Mutating a minibinder against cytochrome c

The target was cytochrome c from Burkholderiales, possibly a single domain of it.

Target sequence: MTRPDPSLRQTLAGLLLPLLAAGFCPAAQAAEDTQTQRGRELFTAKAAPPCATCHTLAAAGSSGEIGPVLDELKPDAARVRRVLQSGLGVMPSYAGKLDAADIEALAQFVSRSAGAVKP

Starting binder sequence: DLERFIRDFKDFSKKFEKHTKKETKRLLKNKSKELSDKEKIFKLQISQTKFANFFAKRLYENGNTELAKPIEEAFW

Modelled complex:
Amino acid sequence: MTRPDPSLRQTLAGLLLPLLAAGFCPAAQAAEDTQTQRGRELFTAKAAPPCATCHTLAAAGSSGEIGPVLDELKPDAARVRRVLQSGLGVMPSYAGKLDAADIEALAQFVSRSAGAVKP
Amino acid sequence: DLERFIRDFKDFSKKFEKHTKKETKRLLKNKSKELSDKEKIFKLQISQTKFANFFAKRLYENGNTELAKPIEEAFW
Repeated sequence: MTRPDPSLRQTLAGLLLPLLAAGFCPAAQAAEDTQTQRGRELFTAKAAPPCATCHTLAAAGSSGEIGPVLDELKPDAARVRRVLQSGLGVMPSYAGKLDAADIEALAQFVSRSAGAVKP
Repeated sequence: DLERFIRDFKDFSKKFEKHTKKETKRLLKNKSKELSDKEKIFKLQISQTKFANFFAKRLYENGNTELAKPIEEAFW
């Protein structure tokens, strides 16, 4: 019977901590940031042309040498958004190719990955 | 400091112009018959962009980030 070893039921808490650590990830981390996942997909493959073809960004594993190294430039999201909308030099405009949500996903992915933390 | 910035900016400008002239001559000489003017201009712009970012990378390595960053911001 009994059991109520209160001191031992708190080893339960120790067991729950590992489970909570493993469990707290599924919903939050698995559901985290579809925007970031979309930005990564666009950067590496889905944008036409893919950003990785011209740009180096370590977080994306890209090594393009035509455009600026984004890890060095550290553009903020507003800068990235503006260039995606208007184009600049040999970088084409994506305004007719990507919708606003996709442009925002790229802007956030690039700015955060390159280390531009300013809002 | 300011003297270094001006010296490096003049160096960039001179080398960028020299690169542009060299690439223009190359594009007109070899493959001009197979490429339209629009395609040649685009190839030149790609070459200029790559040169500018290579130069900026070297400026970063030499500690002149004050000039390197504006160059990278301008050449996408």

All structures and binding effects described here were predicted by computation, not measured.

The first mutant carried N53Y, in the binder's second helix, where the asparagine hydrogen-bonded to the backbone of target I66 and lay against G67 and P68. The mutant was predicted to associate far less readily than the starting design, which remained the baseline. No reliable bound structure emerged. A tyrosine ring was probably too large to sit so near the target's backbone and keep that hydrogen bond.

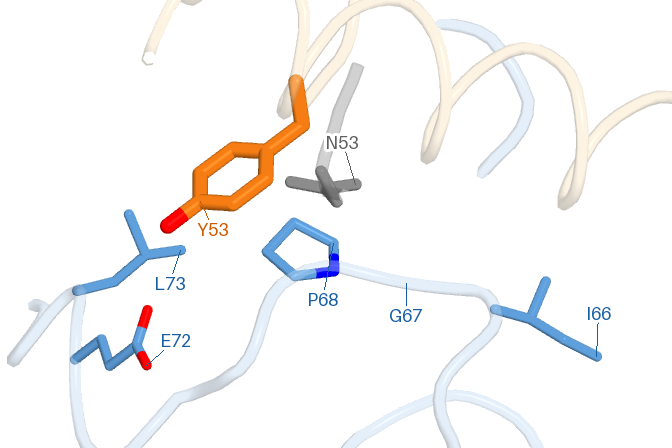
N53Y near target I66, G67, P68, E72 and L73, with the old side chain gray, the new one orange and target residues blue. Here and below, any dashes link polar atoms that lie close in one sampled model; the text follows the consensus of the predictions, so the two can differ.

K69R changed a lysine in the third helix that rested against target L73. In the prediction, this mutant performed better than the baseline. The arginine hydrogen-bonded to the backbone of L73, a contact that its longer reach and additional donor groups may have made easier. K69R was carried into the new baseline.

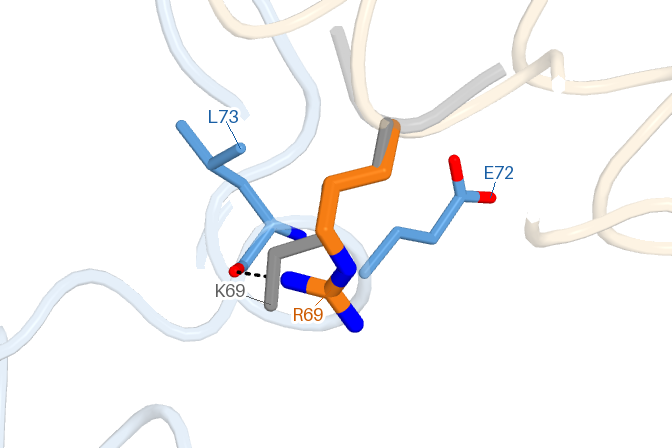
K69R beside target E72 and L73.

F42S/Q45K/K57R/E72D spanned the second and third helices. Binder F42 leaned on target V90, which binder Q45 only grazed, and binder K57 brushed target E72. The binder's own E72 touched target P68 and sat near the like charge of target E72. Together, the mutations made for a worse predicted binder and were dropped. R57 reached target V69, but S42 had no lasting contact, K45 still only grazed V90, and D72 skimmed target P68 and L73. Lost packing may have outweighed the gain, though no single mutation could be blamed.

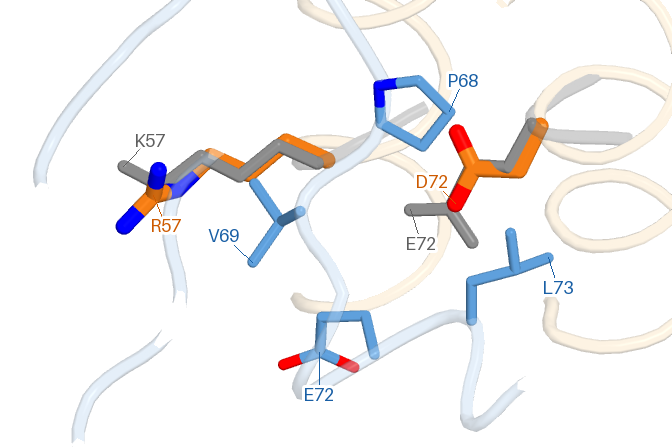
Binder mutations E72D and K57R with target P68, V69, E72 and L73.

F42A/K50L/Y60V/R69M came next. On the target, binder F42 contacted V90, K50 contacted E65 and I66, Y60 contacted E72, and R69 bonded to the backbone of L73. Modelled association was far weaker than for the baseline, which was retained. The mutant could not be placed on the target with confidence, so the cost of the smaller side chains could not be separated from that of the lost charges.

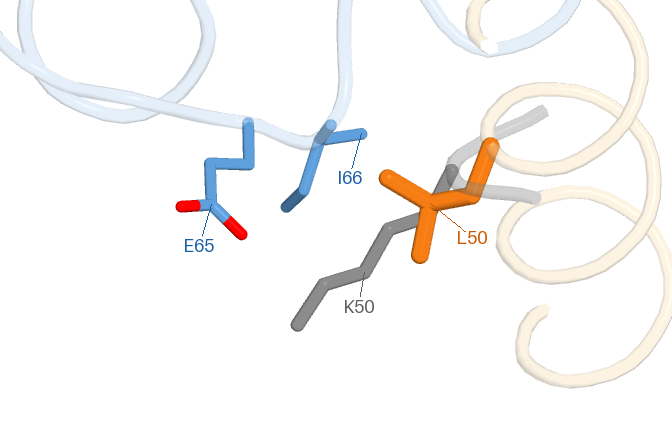
K50L beside target E65 and I66.

T49I replaced a second-helix threonine nestled against target I66 and V90. This mutant was predicted to perform far worse than the baseline and was set aside. It gave no dependable binding arrangement. Although isoleucine would seem to suit such nonpolar neighbours, a bulkier branched side chain with no polar group may have fitted poorly so close to the target's loop.

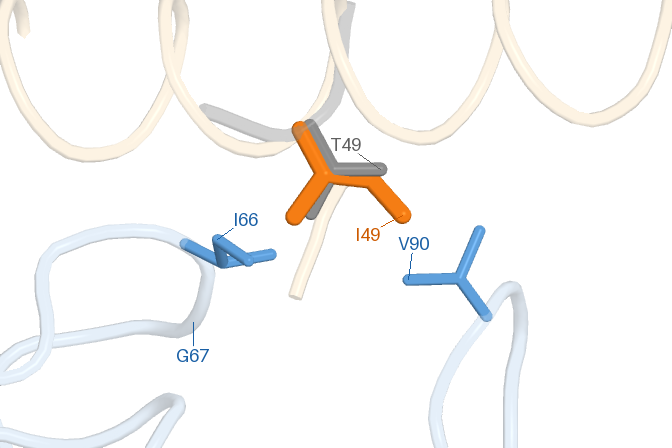
T49I laid onto the earlier design's pose, with target I66, G67 and V90.

Y60N removed a second-helix ring that lay against target E72. The computed result was an essentially unchanged binder, and the baseline kept its tyrosine. N60 still touched target E72, while binder E72 no longer sat close to that like charge. The aromatic ring appeared to be dispensable at this position.

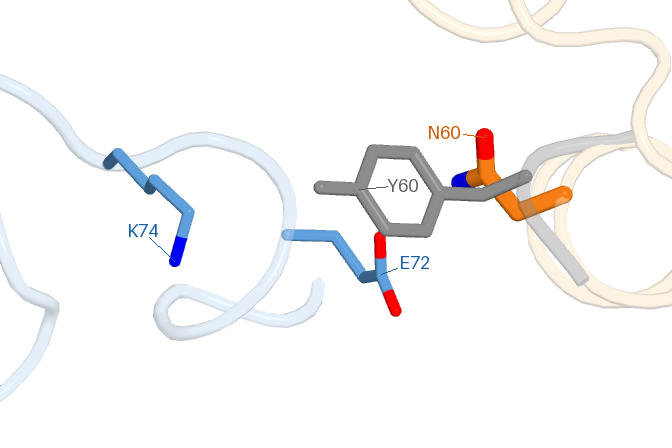
Y60N near target E72 and K74.

K50I altered the second-helix lysine that ran alongside target E65 and I66. The mutant was expected to associate less readily than the baseline and was not kept. Its position on the target was uncertain. Isoleucine offered a nonpolar surface for I66, but it removed a positive charge near the acidic E65, which plausibly mattered more.

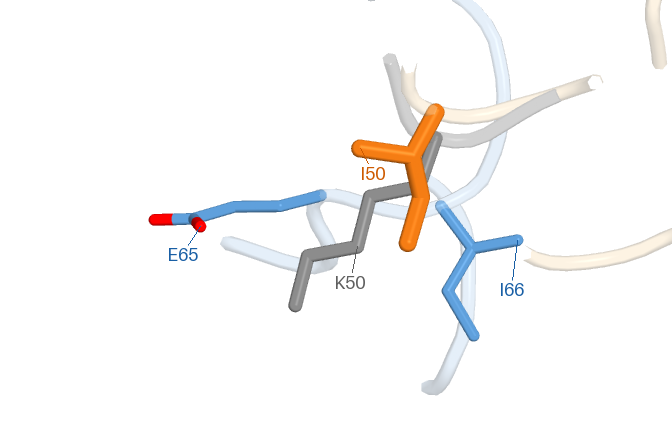
K50I with target E65 and I66.

K50T put a small polar residue in place of the same lysine beside target E65 and I66. Its predicted performance was far worse than that of the baseline, so lysine stayed. Again there was no trustworthy complex to inspect. Polarity alone seemed a poor substitute for a long, positively charged side chain.

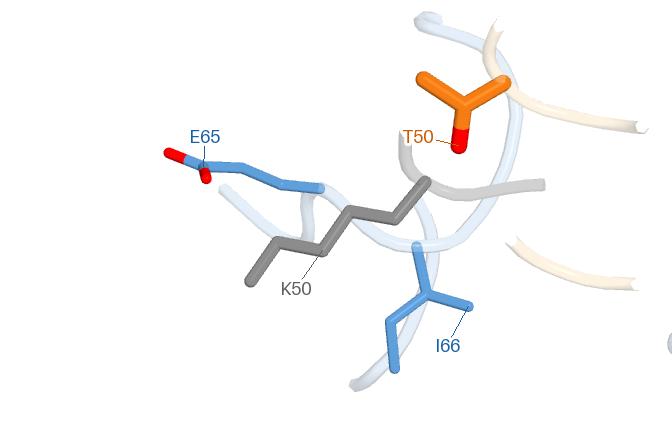
K50T with target E65 and I66.

R58K exchanged basic residues at a second-helix position with no persistent target contact. It made for a binder of about the same predicted strength and was not adopted. The lysine also stayed clear of the target, and keeping the charge at a site outside the interface presumably disturbed little.

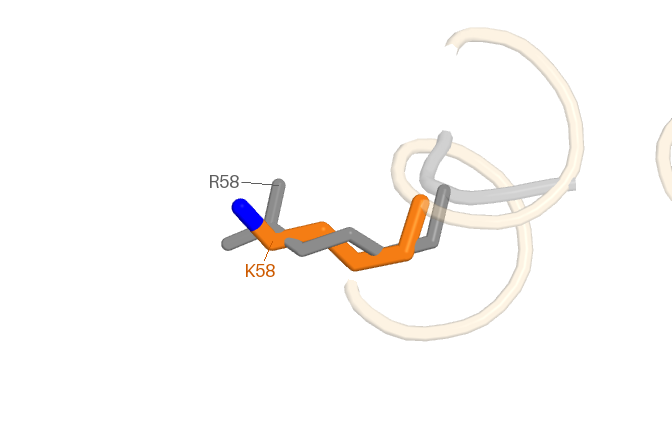
R58K, with no target residue close enough to be drawn.

E72R reversed the charge of the third-helix glutamate that touched target P68 and lay near target E72. The mutant was predicted to associate about as readily as the baseline, which stayed in place. The arginine kept the P68 contact and formed a salt bridge with target E72. These contacts did not explain the lack of a gain, although the cost of desolvating and ordering an arginine can offset a salt bridge.

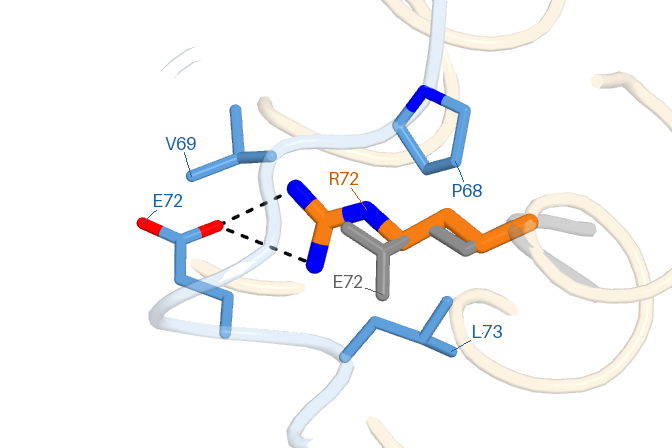
Binder mutation E72R among target P68, V69, E72 and L73.

E72Y substituted an aromatic residue for that same binder glutamate, next to target P68 and E72. In the model, it performed far better than the baseline. The tyrosine spread across target P68, V69, E72 and L73 and hydrogen-bonded to E72, while binder K57 gained contact with V69. Since charge reversal had achieved little, the benefit probably came from broad packing and the hydrogen bond more than from relieving repulsion. E72Y joined K69R in the baseline.

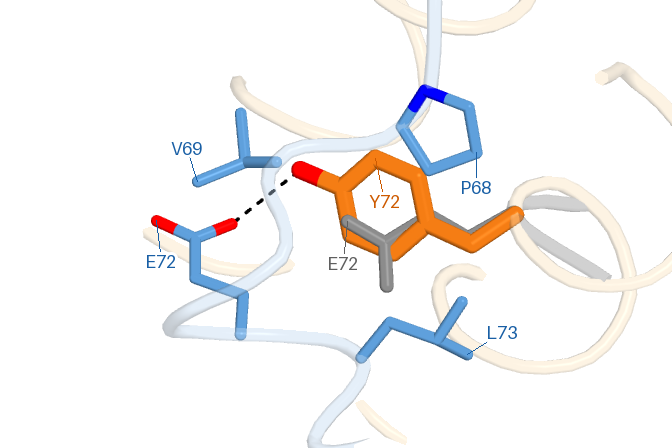
Binder mutation E72Y among target P68, V69, E72 and L73.

K50I was then tried on this updated baseline, where the lysine still lay along target E65 and I66. It made for a far worse predicted binder and was discarded. No convincing bound structure was found, suggesting that the tyrosine's added packing could not make up for losing the positive charge near E65.

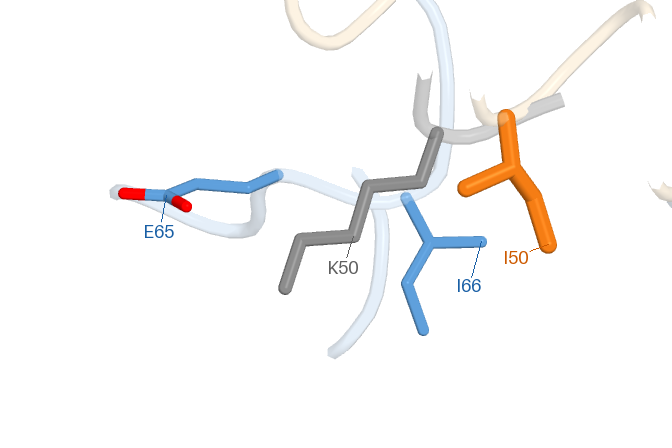
K50I in the binder carrying Y72, beside target E65 and I66.

W76I changed the binder's last residue, in a loop after the third helix. The tryptophan sat among target H55, P68, L70, L73, V83, L88 and M91, and its backbone hydrogen-bonded to that of M91. The mutant was computed to associate far less readily than the baseline, so tryptophan was retained. Isoleucine reached only P68 and L88 and was apparently too small to fill this largely nonpolar pocket.

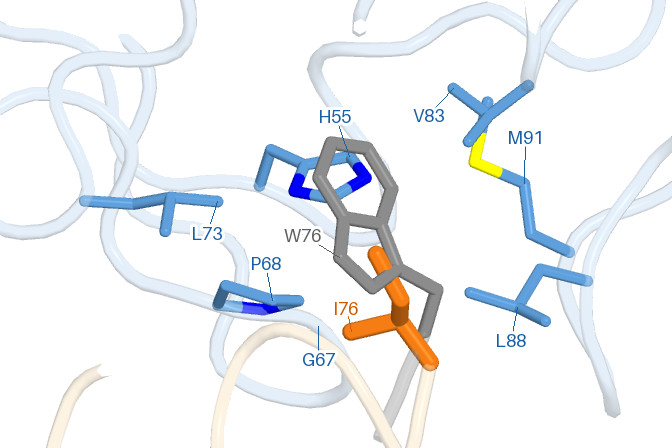
W76I with target H55, G67, P68, L73, V83, L88 and M91.

K50R lengthened the basic side chain that touched target E65 and I66 while preserving its charge. This mutant was predicted to outperform the baseline. The arginine stayed against I66 and formed a salt bridge with E65, probably because its guanidinium group could reach the carboxylate more easily. The baseline became K50R/K69R/E72Y.

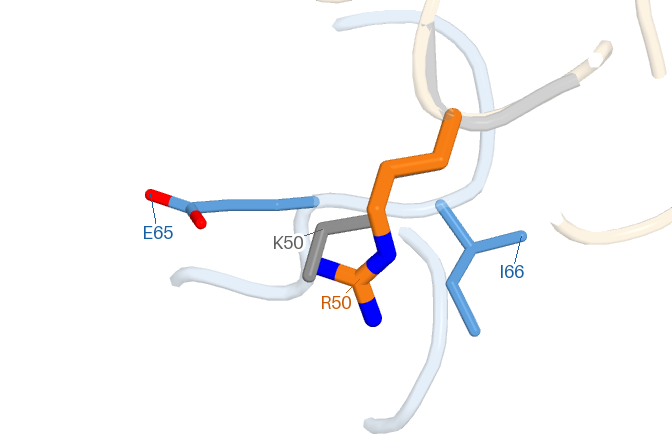
K50R beside target E65 and I66.

T49N revisited the threonine lying against target I66 and V90. The prediction was for a roughly unchanged binder, and the baseline stood. The asparagine hydrogen-bonded to the backbone of I66 and still touched V90. Among other shifts, binder W76 gained contact with target P75 but lost a backbone hydrogen bond to target V90, and binder R50 came away from I66. These gains and losses may have cancelled out.

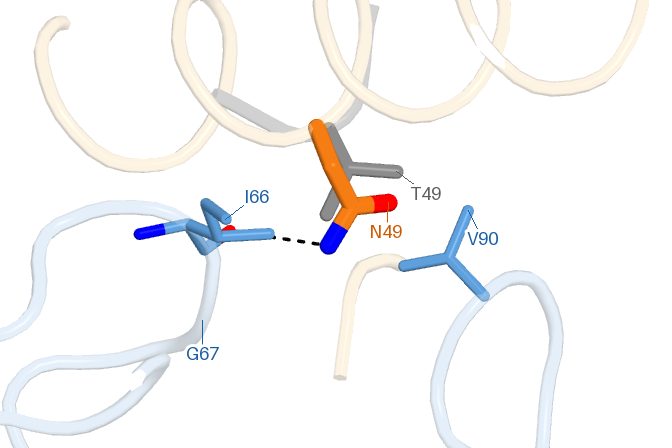
T49N near target I66, G67 and V90.

R69L replaced the arginine that bonded to the backbone of target L73. In the prediction, this mutant associated less readily than the baseline, and it was not kept. Leucine rested against L73, but its side chain cannot donate a hydrogen bond, which was the likely source of the loss.

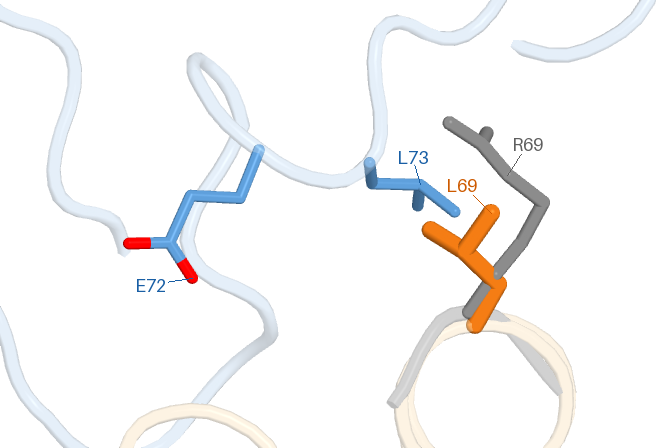
R69L beside target E72 and L73.

Y72D put a short acid in place of the binder tyrosine that covered target P68, V69, E72 and L73 and hydrogen-bonded to E72. Its modelled performance was far worse than the baseline's, so tyrosine stayed. The aspartate only brushed P68 and L73. Binder R50 also lost its salt bridge with target E65, and binder K57 lost target V69. Removing the ring and returning a negative charge near target E72 seemed to loosen the wider interface.

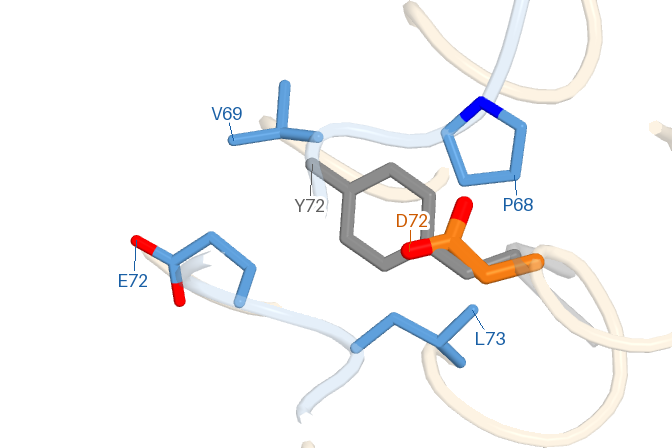
Y72D among target P68, V69, E72 and L73.

K38E/F54R/N64S/R69S followed. Binder K38 and F54, in the second helix, and N64, in the following loop, had no stable target contacts, whereas R69 bonded to the backbone of target L73. The combination made for a worse predicted binder and was dropped. R54 formed a salt bridge with target E65 while binder R50 lost its own, and binder W76 lost its backbone bond to target V90. E38, S64 and S69 made no sustained contact. Losing the L73 bond may have contributed, but the mutations were not tested separately.

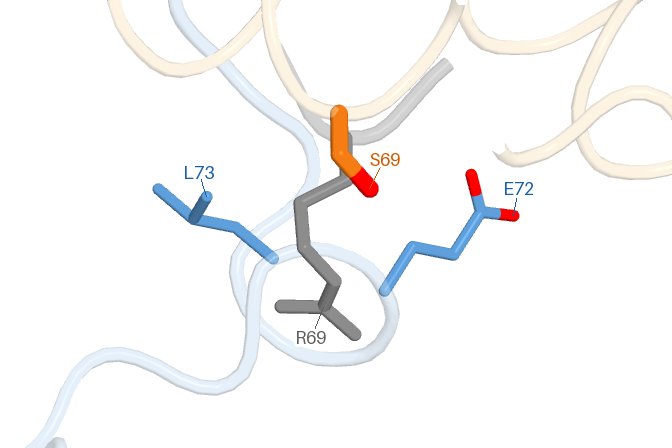
R69S beside target E72 and L73.

T49N/R50I/F54R/R69L combined changes in the second and third helices. In the baseline, T49 touched target I66 and V90, R50 paired with target E65 and touched I66, F54 had no regular partner, and R69 bonded to the backbone of target L73. The mutant was predicted to associate more readily and became the new baseline. N49 added a hydrogen bond to the I66 backbone, I50 lay against I66, R54 took over the E65 salt bridge, and L69 met L73. Binder W76 gained contact with target P75 and lost its backbone bond to V90.

On their own, isoleucine at position 50 and leucine at 69 had each weakened predicted binding, and T49N had been neutral. One plausible reading was that R54 supplied the charge for target E65 and freed position 50 for nonpolar packing, although the gain could be credited only to the whole set.

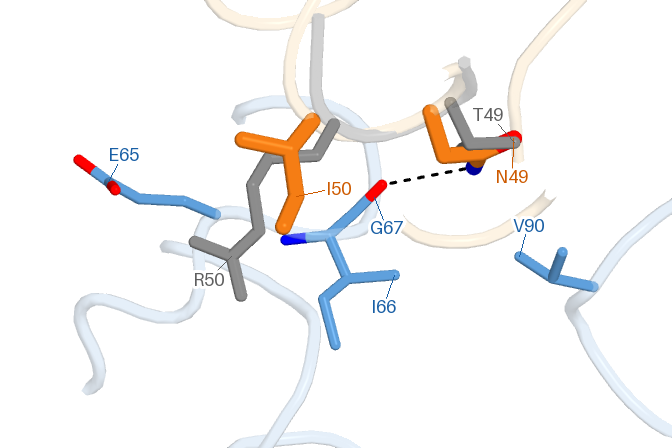
T49N and R50I with target E65, I66, G67 and V90.

The best design overall therefore carried T49N/K50I/F54R/K69L/E72Y relative to the start. Its predicted binding was far better than that of the starting design, and its interface was modelled with confidence.

Final binder sequence: DLERFIRDFKDFSKKFEKHTKKETKRLLKNKSKELSDKEKIFKLQISQNIFANRFAKRLYENGNTELALPIYEAFW

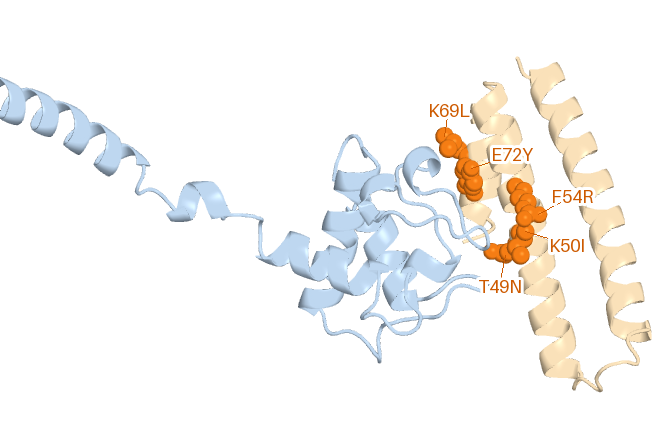
The whole final complex, with the target pale blue, the binder pale orange and the side chains that differ from the start as orange spheres.

Against this target, the predictions favored large aromatic residues at two binder positions: tryptophan at 76, filling the pocket that includes target L73, V83, L88 and M91, and tyrosine at 72, covering target P68, V69 and L73 while hydrogen-bonding to target E72. They also favored compact polar residues near the backbone of target I66, with asparagine at 53 and threonine or asparagine at 49. Target E65 appeared to need a positive partner, supplied from position 50 or, in the final combination, by arginine at 54. Arginine was the preferred single change at 69, though leucine served in that combination. Binder I46, against target I66 and V90, and binder E73, paired with target R79, were also part of the interface but were never varied.

The predictions disfavored tyrosine at binder position 53, isoleucine at 49 or 76, an acid at 72, and removal of the charge at 50 without another basic residue in reach of target E65.